# Antibody recognition of a secondary thiamine-phosphate synthase enzyme

The starting design is an antibody Fv that sits across a helix and the neighbouring strands of its target, a secondary thiamine-phosphate synthase enzyme from Sphaerobacteraceae.

Target sequence: MIRTTRVVVKIGGGYEMHDLTELVSGAIAESECRAGIVTVFVSHTTAAVTISEYEPGLIADIGPALERIAPAEIRYRHNALNHDDNAHSHLQSSIIGPSLVVPFDGGRLELGTWQRIVLIDGDTHPRDRQVVIQVMGE

Starting design: VH: EVQLVQSGAEVKKPGESLKISCRGSGYTFTDHWIGWVRQMPGKGLEWMGIINPDSGNARYSPSFQGQVTISADKSINTAYLQWSSLKASDTAMYYCARILHSVSSDPDERPYWGQGTLVTVSS VL: DIQMTQSPSSLSASVGDRVTITCRASQSIINVLNWYQQKPGKTPKLLIYAADDLESGVPSRFSGSGSGTDFTLTISSLQPEDFATYYCQQILQFPNPSFGQGTKVEIK

Modelled complex:
Amino acid sequence: MIRTTRVVVKIGGGYEMHDLTELVSGAIAESECRAGIVTVFVSHTTAAVTISEYEPGLIADIGPALERIAPAEIRYRHNALNHDDNAHSHLQSSIIGPSLVVPFDGGRLELGTWQRIVLIDGDTHPRDRQVVIQVMGE
Amino acid sequence: EVQLVQSGAEVKKPGESLKISCRGSGYTFTDHWIGWVRQMPGKGLEWMGIINPDSGNARYSPSFQGQVTISADKSINTAYLQWSSLKASDTAMYYCARILHSVSSDPDERPYWGQGTLVTVSS
Amino acid sequence: DIQMTQSPSSLSASVGDRVTITCRASQSIINVLNWYQQKPGKTPKLLIYAADDLESGVPSRFSGSGSGTDFTLTISSLQPEDFATYYCQQILQFPNPSFGQGTKVEIK
């Protein structure tokens, strides 16, 4: 059985992180599948999904860490060519990834105690972000 | 058009049983969970529980677990809320609702409410 | 479970006033929040979904804002038909969506 849920998440950019774990758990529970996999996909080039602890210190650390890899305040060809200011967010999304897969069993995600499914948005403006949650299971 | 039509008002005595109904039309009944909401006189809205009409599996809020039975008959597109022994404190308005579990502007995922069933339990 | 706390529990206002109602979640609900209006003896009516999206047919004087844990419903210029009780509801947590306790708006 395959069940797909599409959710629009409103997020402010600027390295906002949102814990999607309850949304994903809810999709599994609604499907009534007992075991399988769930795919989480953000269908945008300037946002990313990953697994992280959802703790205030770590949340505060992620922006500076991503800035060290792809800083917002340098010249990018993308920005010059497209009259845009968010090339860093495109690069950060490409590095982290727009999708992940989590197995579930007993109707529950196989997440460790401190693992959460998080959406990260390094963009410069508030955006509506479509998150696709696809349950494949029995 | 999506509609949820509930059974009529009930006047009962403590200790009596009761089963009230919620009939869905205008959509595929088995595609959506149906929830029940209590509103005691002069009070706010309280979530009671939810059922998948396709599987017949119900989930209850902790306050209502063991207090009521939620069931469905998908052959007649109907969900039920049932008490085995009513108490005076069960006097309330009861709504069925197709309440979204996810955020969407899709008409198929919007909430729809029944008109309510008033249950009065008095000696 | 996620608890929703509304403020104030009641208020009195005059026609034309700007009214602000707040709702706070016990943990982040992202933007997964509905606002309902209920008049005495009537079913709840959806006003706002996804924290700030206006339901079809709802007057533009209603607006919603917020994300995370703090949310606001605003009526920019109160009308006689707006005297009602207003509820927020989180729908993030399946199967236990929860309501705020309600805010009664009365005519002054």
């Amino acid at each position: 059985m395959i069940r797909t849920t599409r959710v629009v998440v409103k997020i402010g950019g600027g390295y906002e992180m949102h814990d999607l774990t309850e949304l994903v758990s809810g999709a599994i529970a609604e499907s009534e599948c007992r075991a399988g996999i769930v795919t989480v996909f953000v269908s945008h080039t300037t946002a990313a999904v990953t697994i992280s602890e959802y703790e205030p210190g770590l949340i505060a650390d992620i922006g500076p860490a991503l800035e060290r890899i792809a800083p917002a305040e340098i010249r990018y060809r993308h920005n010059a060519l497209n009259h845009d200011d968010n090339a860093h967010s495109h690069l950060q999304s490409s590095i982290i990834g727009p999708s992940l897969v989590v197995p579930f069993d007993g109707g529950r995600l196989e997440l460790g105690t401190w693992q959460r499914i998080v959406l990260i948005d390094g963009d410069t403006h508030p955006r509506d972000r479509q998150v696709v949650i696809q349950v494949m299971g029995e | 058009e999506v509609q949820l039509v509930q059974s009529g008002a009930e006047v009962k005595k403590p200790g009596e049983s009761l089963k009230i109904s919620c009939r869905g039309s205008g959509y595929t009944f088995t595609d959506h969970w149906i929830g029940w909401v209590r509103q005691m006189p002069g009070k706010g809205l309280e979530w009671m529980g939810i059922i998948n009409p396709d599987s017949g599996n119900a989930r209850y809020s902790p306050s209502f677990q063991g207090q009521v039975t939620i069931s469905a008959d998908k052959s007649i597109n109907t969900a039920y809320l049932q008490w085995s022994s009513l108490k005076a404190s069960d006097t309330a308005m009861y709504y069925c609702a197709r309440i979204l579990h996810s955020v969407s502007s899709d008409p198929d995922e919007r909430p729809y409410w029944g008109q309510g069933t008033l249950v009065t339990v008095s000696s | 479970d996620i608890q929703m706390t509304q403020s104030p529990s009641s208020l009195s206002a005059s026609v034309g006033d700007r009214v602000t109602i707040t709702c706070r979640a016990s943990q982040s609900i992202i933007n997964v929040l509905n606002w309902y209006q209920q008049k005495p003896g009537k079913t709840p009516k959806l006003l706002i979904y996804a924290a700030d999206d206006l339901e079809s047919g709802v007057p533009s004087r209603f607006s919603g804002s917020g994300s995370g844990t703090d949310f606001t419903l605003t009526i920019s210029s109160l009308q006689p038909e707006d005297f009602a009780t207003y509820y927020c509801q989180q729908i993030l947590q399946f199967p236990n969506p929860s309501f705020g306790q309600g805010t009664k708006v009365e005519i002054k």

All structures and binding outcomes here come from computation, and none has been measured. Numbering runs sequentially along each chain rather than following an antibody scheme, and binder residues are labelled VH or VL.

VH covers the end of the target helix. VH Trp33 rests against Glu30 and Glu32 and hydrogen-bonds to the Glu30 backbone, while VH Asn52, Ser55 and Asn57 each hydrogen-bond to target Glu32 in the adjoining loop. VL lies along the helix, with VL Phe94 against Ala29 and Glu30, VL Leu92 against Glu22 and Leu23, and VL Ile30 between Leu23 and the strand residue His18. VL Asp52 and Asp53 form salt bridges with target Lys10.

## 1. Changes in CDR-H2, CDR-H3 and CDR-L1

VH Ser55Asp/His101Arg/Val103Ile with VL Asn31Asp comes out far behind the starting design in the prediction. VH Ser55 originally hydrogen-bonds to target Glu32, whereas the other three residues only graze the target. An aspartate beside that glutamate could be repelled, but the candidate cannot be placed reliably, and no single change can be blamed.

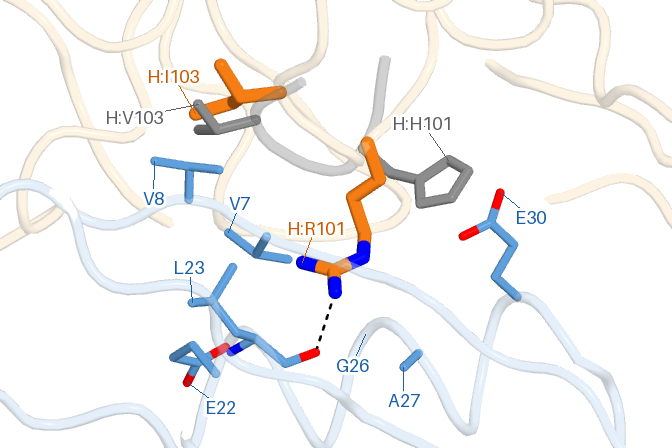
VH His101Arg/Val103Ile is shown near target Val7, Val8 and Glu30, with old side chains in gray, new ones in orange and target residues in blue. Here and below, any dashes link polar atoms that lie close in one sampled model; some don't hold up in repeat predictions, and the text doesn't count them.

## 2. Lysine at VH 33

VH Trp33Lys is predicted to be very harmful. The tryptophan offers a broad surface to target Glu30 and Glu32, along with its hydrogen bond; with lysine, no dependable binding arrangement emerges. Although a positive charge would complement these glutamates, a flexible chain apparently cannot replace the flat ring. The starting design remains the working design.

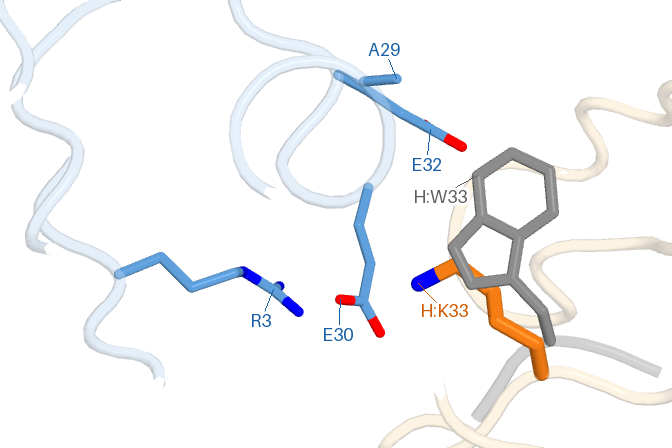
VH Trp33Lys appears beside target Ala29, Glu30 and Glu32.

## 3. Changes at VH 55 and 102

The candidate carrying VH Ser55Arg/Ser102Tyr is expected to be a stronger binder and becomes the working design. Where serine offers only a hydrogen bond, VH Arg55 lies against target Glu32, forms a salt bridge with it and bonds to its backbone. VH Tyr102 turns a glancing approach to target Thr5 and Val7 into packing.

Nearby, VH Val103 gains packing and a backbone-to-backbone hydrogen bond with target Val8, and VL Ala50 meets Lys10, although VH Trp33 loses its hydrogen bond. Charge pairing and fuller coverage of the strand are both plausible contributors, and their shares cannot be separated.

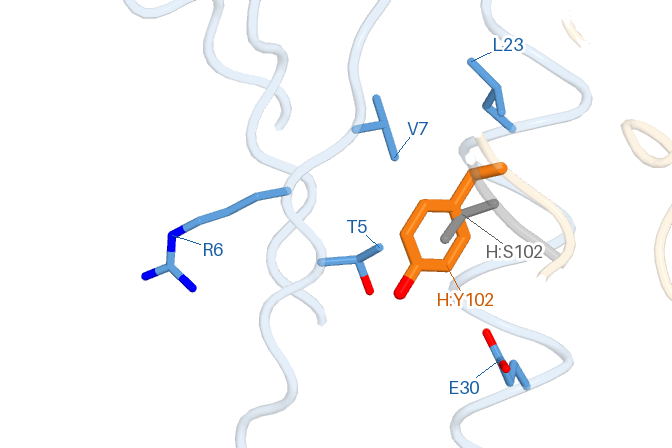
VH Ser102Tyr is drawn with target Thr5, Arg6 and Val7.

## 4. Changes in CDR-H2, CDR-H3, CDR-L2 and CDR-L3

The prediction puts VH Arg55Lys/Tyr102Thr with VL Asp53Glu/Phe94Gln far behind the working design. The charges facing target Glu32 and Lys10 are preserved, but their reach changes. Aromatic rings also disappear from the patches at target Thr5 and Val7 and at Ala29 and Glu30. Lost packing may matter, though the modelled complex is too uncertain to show it.

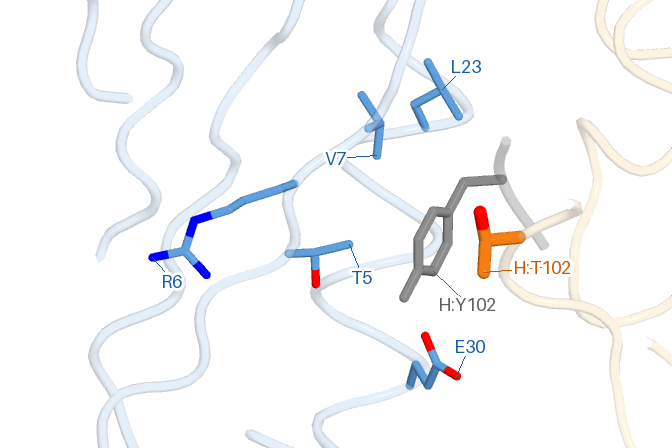
VH Tyr102Thr is overlaid on the earlier design's pose, near target Thr5 and Val7.

## 5. Phenylalanine at VL 32

VL Val32Phe is predicted to be helpful and is carried forward. Valine makes no lasting contact, whereas phenylalanine reaches both target Val7 on the strand and Leu23 on the helix. VL Ile30 gives up its contact with Leu23, and VH Trp33 recovers its bond to the Glu30 backbone. The gain belongs to this one change, probably because the larger ring covers a hydrophobic patch beyond valine's reach.

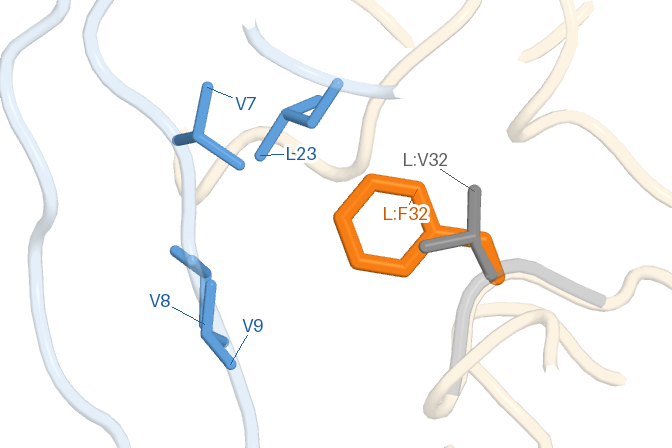
VL Val32Phe is shown with target Val7, Val8, Val9 and Leu23.

## 6. Changes in CDR-H3 and across VL

Combining VH Tyr102Ser with VL Phe32Val/Asp52Asn/Leu92Asn is expected to give a much weaker binder. It removes both rings from target Val7, neutralizes a partner of Lys10 and puts a polar amide where leucine meets Glu22 and Leu23. Any of these losses could contribute, and the model finds no convincing placement for the candidate.

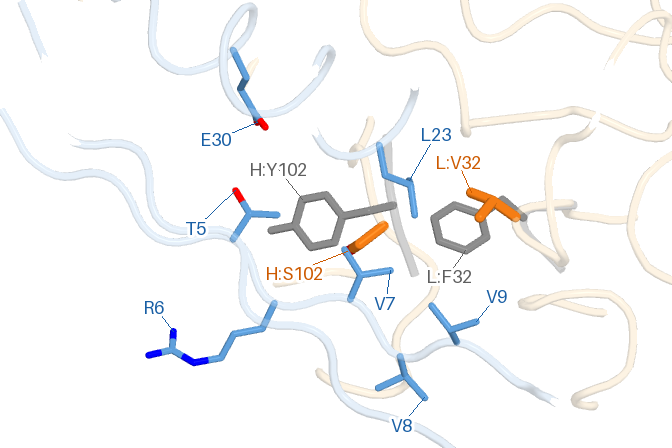
VH Tyr102Ser and VL Phe32Val appear near target Thr5, Val7 and Leu23.

## 7. Changes in CDR-H1, CDR-H3 and CDR-L1

VH Trp33Ile/Tyr102Gln with VL Ile30Tyr/Phe32Asn falls far behind in the prediction. The rings covering target Glu30, Glu32, Thr5, Val7 and Leu23 give way to smaller or more polar groups. A new tyrosine at the position facing target His18 seems unable to compensate, although the new contacts cannot be assigned.

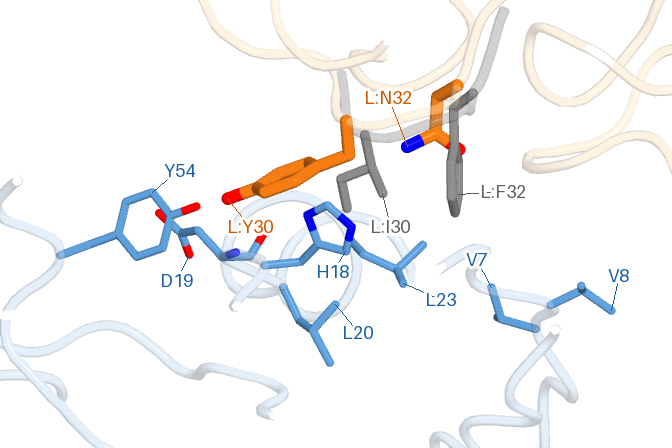
VL Ile30Tyr/Phe32Asn is superimposed on the earlier design's pose beside target Val7, His18 and Leu23.

## 8. Changes at VH 52 and 55

Together, VH Asn52Tyr/Arg55Asn are predicted to be very harmful. VH Tyr52 still touches target Glu32 but lacks the asparagine's hydrogen bond. VH Asn55 hydrogen-bonds to Glu32 without the arginine's salt bridge or packing. Poorer polar pairing around this glutamate is a likely cause, and an added contact between VL Phe32 and target Val9 does not rescue the candidate.

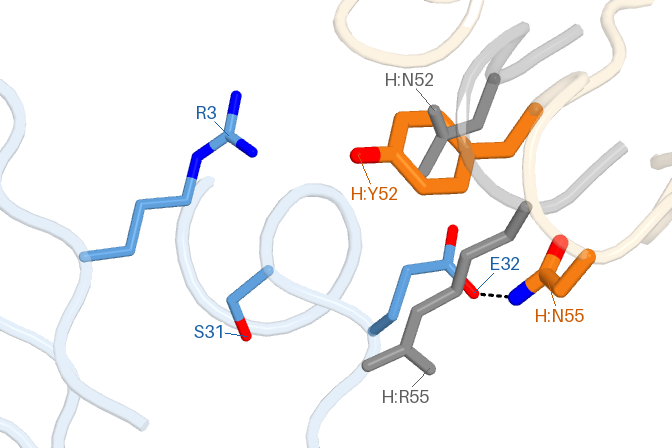
VH Asn52Tyr/Arg55Asn is drawn with target Arg3, Ser31 and Glu32.

## 9. Tyrosine at VL 92

With VL Leu92Tyr, the Fv is expected to be a far weaker binder. Tyrosine keeps the contacts with target Glu22 and Leu23 and adds a hydrogen bond to the Asp19 backbone. VL Gln27 also gains a bond to Glu22, and VL Phe32 reaches Val9. These contacts do not explain the loss; the bulkier, more polar side chain may carry a cost in fit or desolvation.

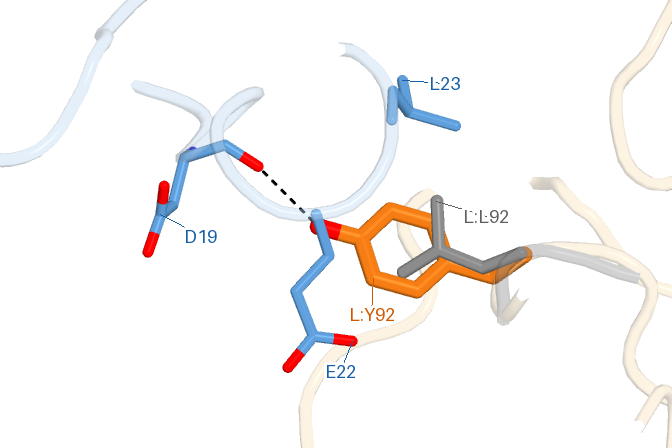
VL Leu92Tyr is shown beside target Asp19, Glu22 and Leu23.

## 10. Histidine at VH 57

VH Asn57His is predicted to be harmless, about level with the working design, and is not adopted. Both side chains lie against target Glu32 and hydrogen-bond to it, suggesting that imidazole and amide do much the same job here.

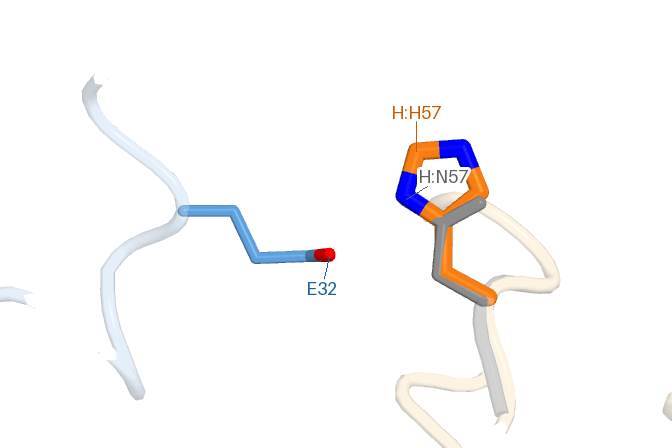
VH Asn57His appears next to target Glu32.

## 11. Glutamine at VL 50

VL Ala50Gln comes out behind in the prediction. In the working design the alanine only brushes target Lys10. Glutamine hydrogen-bonds to the target Val8 backbone and, through its own backbone, to Lys10. VL Asn31 also gains a bond to the Val8 backbone, while VH Val103 loses its own. The new bonds may largely replace an existing one without repaying the cost of burying a larger polar group.

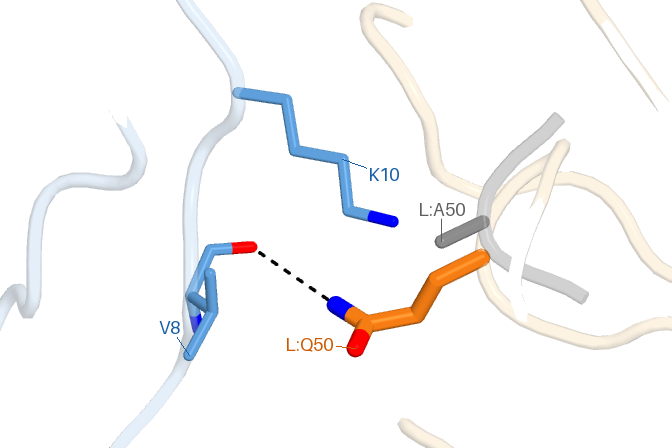
VL Ala50Gln is drawn with target Val8 and Lys10.

## 12. Changes in CDR-H2, CDR-H3, CDR-L1 and CDR-L3

A much weaker binder is expected from VH Asn52Gln/Val103Thr with VL Asn31Leu/Leu92Pro. In the working design, VL Asn31 touches target Lys10 and bonds to its backbone, a bond that a leucine side chain cannot make. The other changes affect partners of target Glu32, Val8, Glu22 and Leu23, and proline may reshape CDR-L3. With no trustworthy model of the complex, these explanations remain tentative.

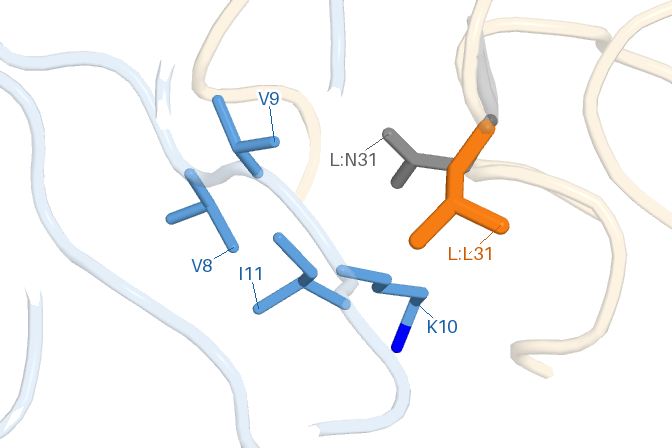
VL Asn31Leu is laid over the earlier design's pose near target Val8, Val9 and Lys10.

## 13. Changes at VH 52, 57 and 104 and VL 31

VH Asn52Tyr/Asn57Arg/Ser104Asn with VL Asn31Asp is predicted to be severely harmful. It replaces two hydrogen-bond partners of target Glu32 and one of the Lys10 backbone, while VH Ser104 only skims Arg6 and Val8. Crowding around Glu32 is plausible, and VH Tyr52 also occurs in candidate 8, but it is never tested alone. How this candidate would sit is unresolved.

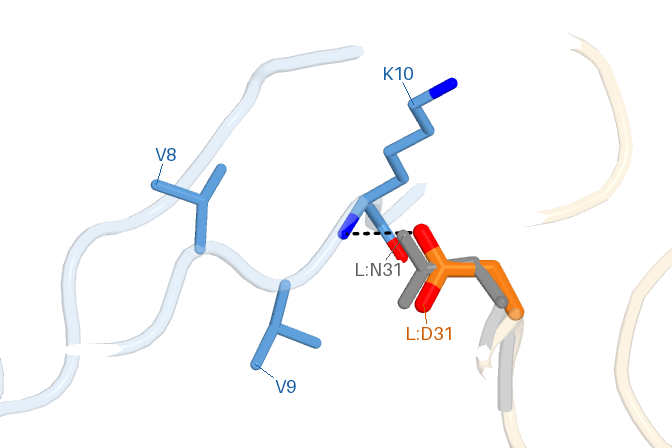
VL Asn31Asp is shown alongside target Val8, Val9 and Lys10.

## 14. Changes in CDR-H2, CDR-L1 and CDR-L3

VH Asn57His with VL Asn31Ser/Pro95Leu/Asn96Tyr comes out ahead in the prediction, and all four changes are kept. VH His57 preserves the contacts with target Glu32. VL Ser31 stays against Lys10 but loses the bond to its backbone. VL Leu95 reaches target Ala29, where proline makes no stable contact, and VL 96 makes none before or after.

CDR-H3 contacts also shift. VH His101 gains packing and a hydrogen bond with target Glu30, and VH Tyr102 trades Thr5 for Val8, while VH Trp33 and Val103 lose their bonds to the target backbone. Since VH Asn57His is neutral alone, the VL changes probably supply the gain, though none is isolated.

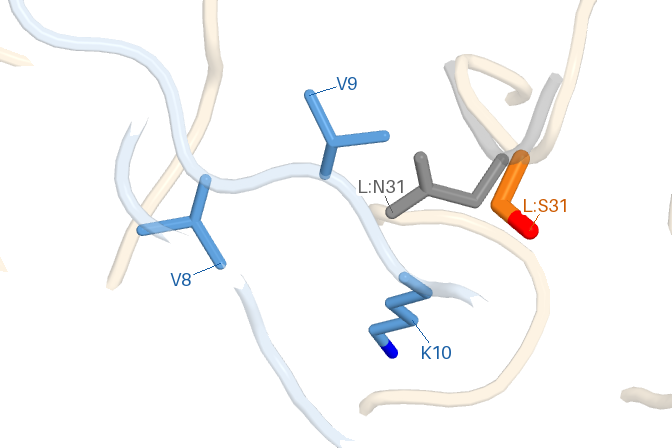
VL Asn31Ser appears with target Val8, Val9 and Lys10.

## The resulting design

Candidate 14 is the best overall, far ahead of the start in the prediction and with a confidently modelled interface. It carries VH Ser55Arg/Asn57His/Ser102Tyr and VL Asn31Ser/Val32Phe/Pro95Leu/Asn96Tyr.

Final design: VH: EVQLVQSGAEVKKPGESLKISCRGSGYTFTDHWIGWVRQMPGKGLEWMGIINPDRGHARYSPSFQGQVTISADKSINTAYLQWSSLKASDTAMYYCARILHYVSSDPDERPYWGQGTLVTVSS VL: DIQMTQSPSSLSASVGDRVTITCRASQSIISFLNWYQQKPGKTPKLLIYAADDLESGVPSRFSGSGSGTDFTLTISSLQPEDFATYYCQQILQFLYPSFGQGTKVEIK

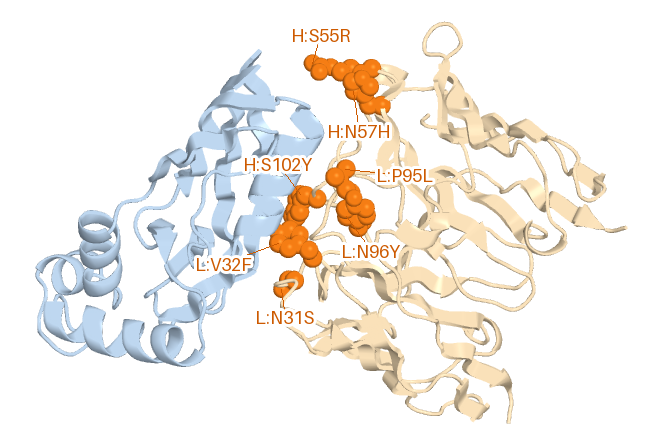
The whole final complex shows the target in pale blue and the binder in pale orange, with side chains that differ from the start as orange spheres.

## What this target wants from a binder

The predictions favor hydrophobic coverage of the strand and helix. The clearest case is phenylalanine at VL 32, spanning target Val7 and Leu23. VH Tyr102 extends that coverage along the strand, while VL Leu92, Phe94 and Leu95 line the helix.

At the helix's acidic end, they favor tryptophan at VH 33 and compact hydrogen-bonding groups: asparagine at VH 52, asparagine or histidine at VH 57, and VH His101 beside target Glu30. Arginine at VH 55 belongs to a favorable pair of changes, although only its packing against Glu32 persists in the final model. Across the interface, VL Asp52 and Asp53 retain their salt bridges with target Lys10.

The predictions argue against lysine at VH 33, tyrosine at VL 92, glutamine at VL 50 and combinations that strip away the contacting aromatic rings. Extra hydrogen bonds from a larger side chain are not, by themselves, a sign of stronger predicted binding.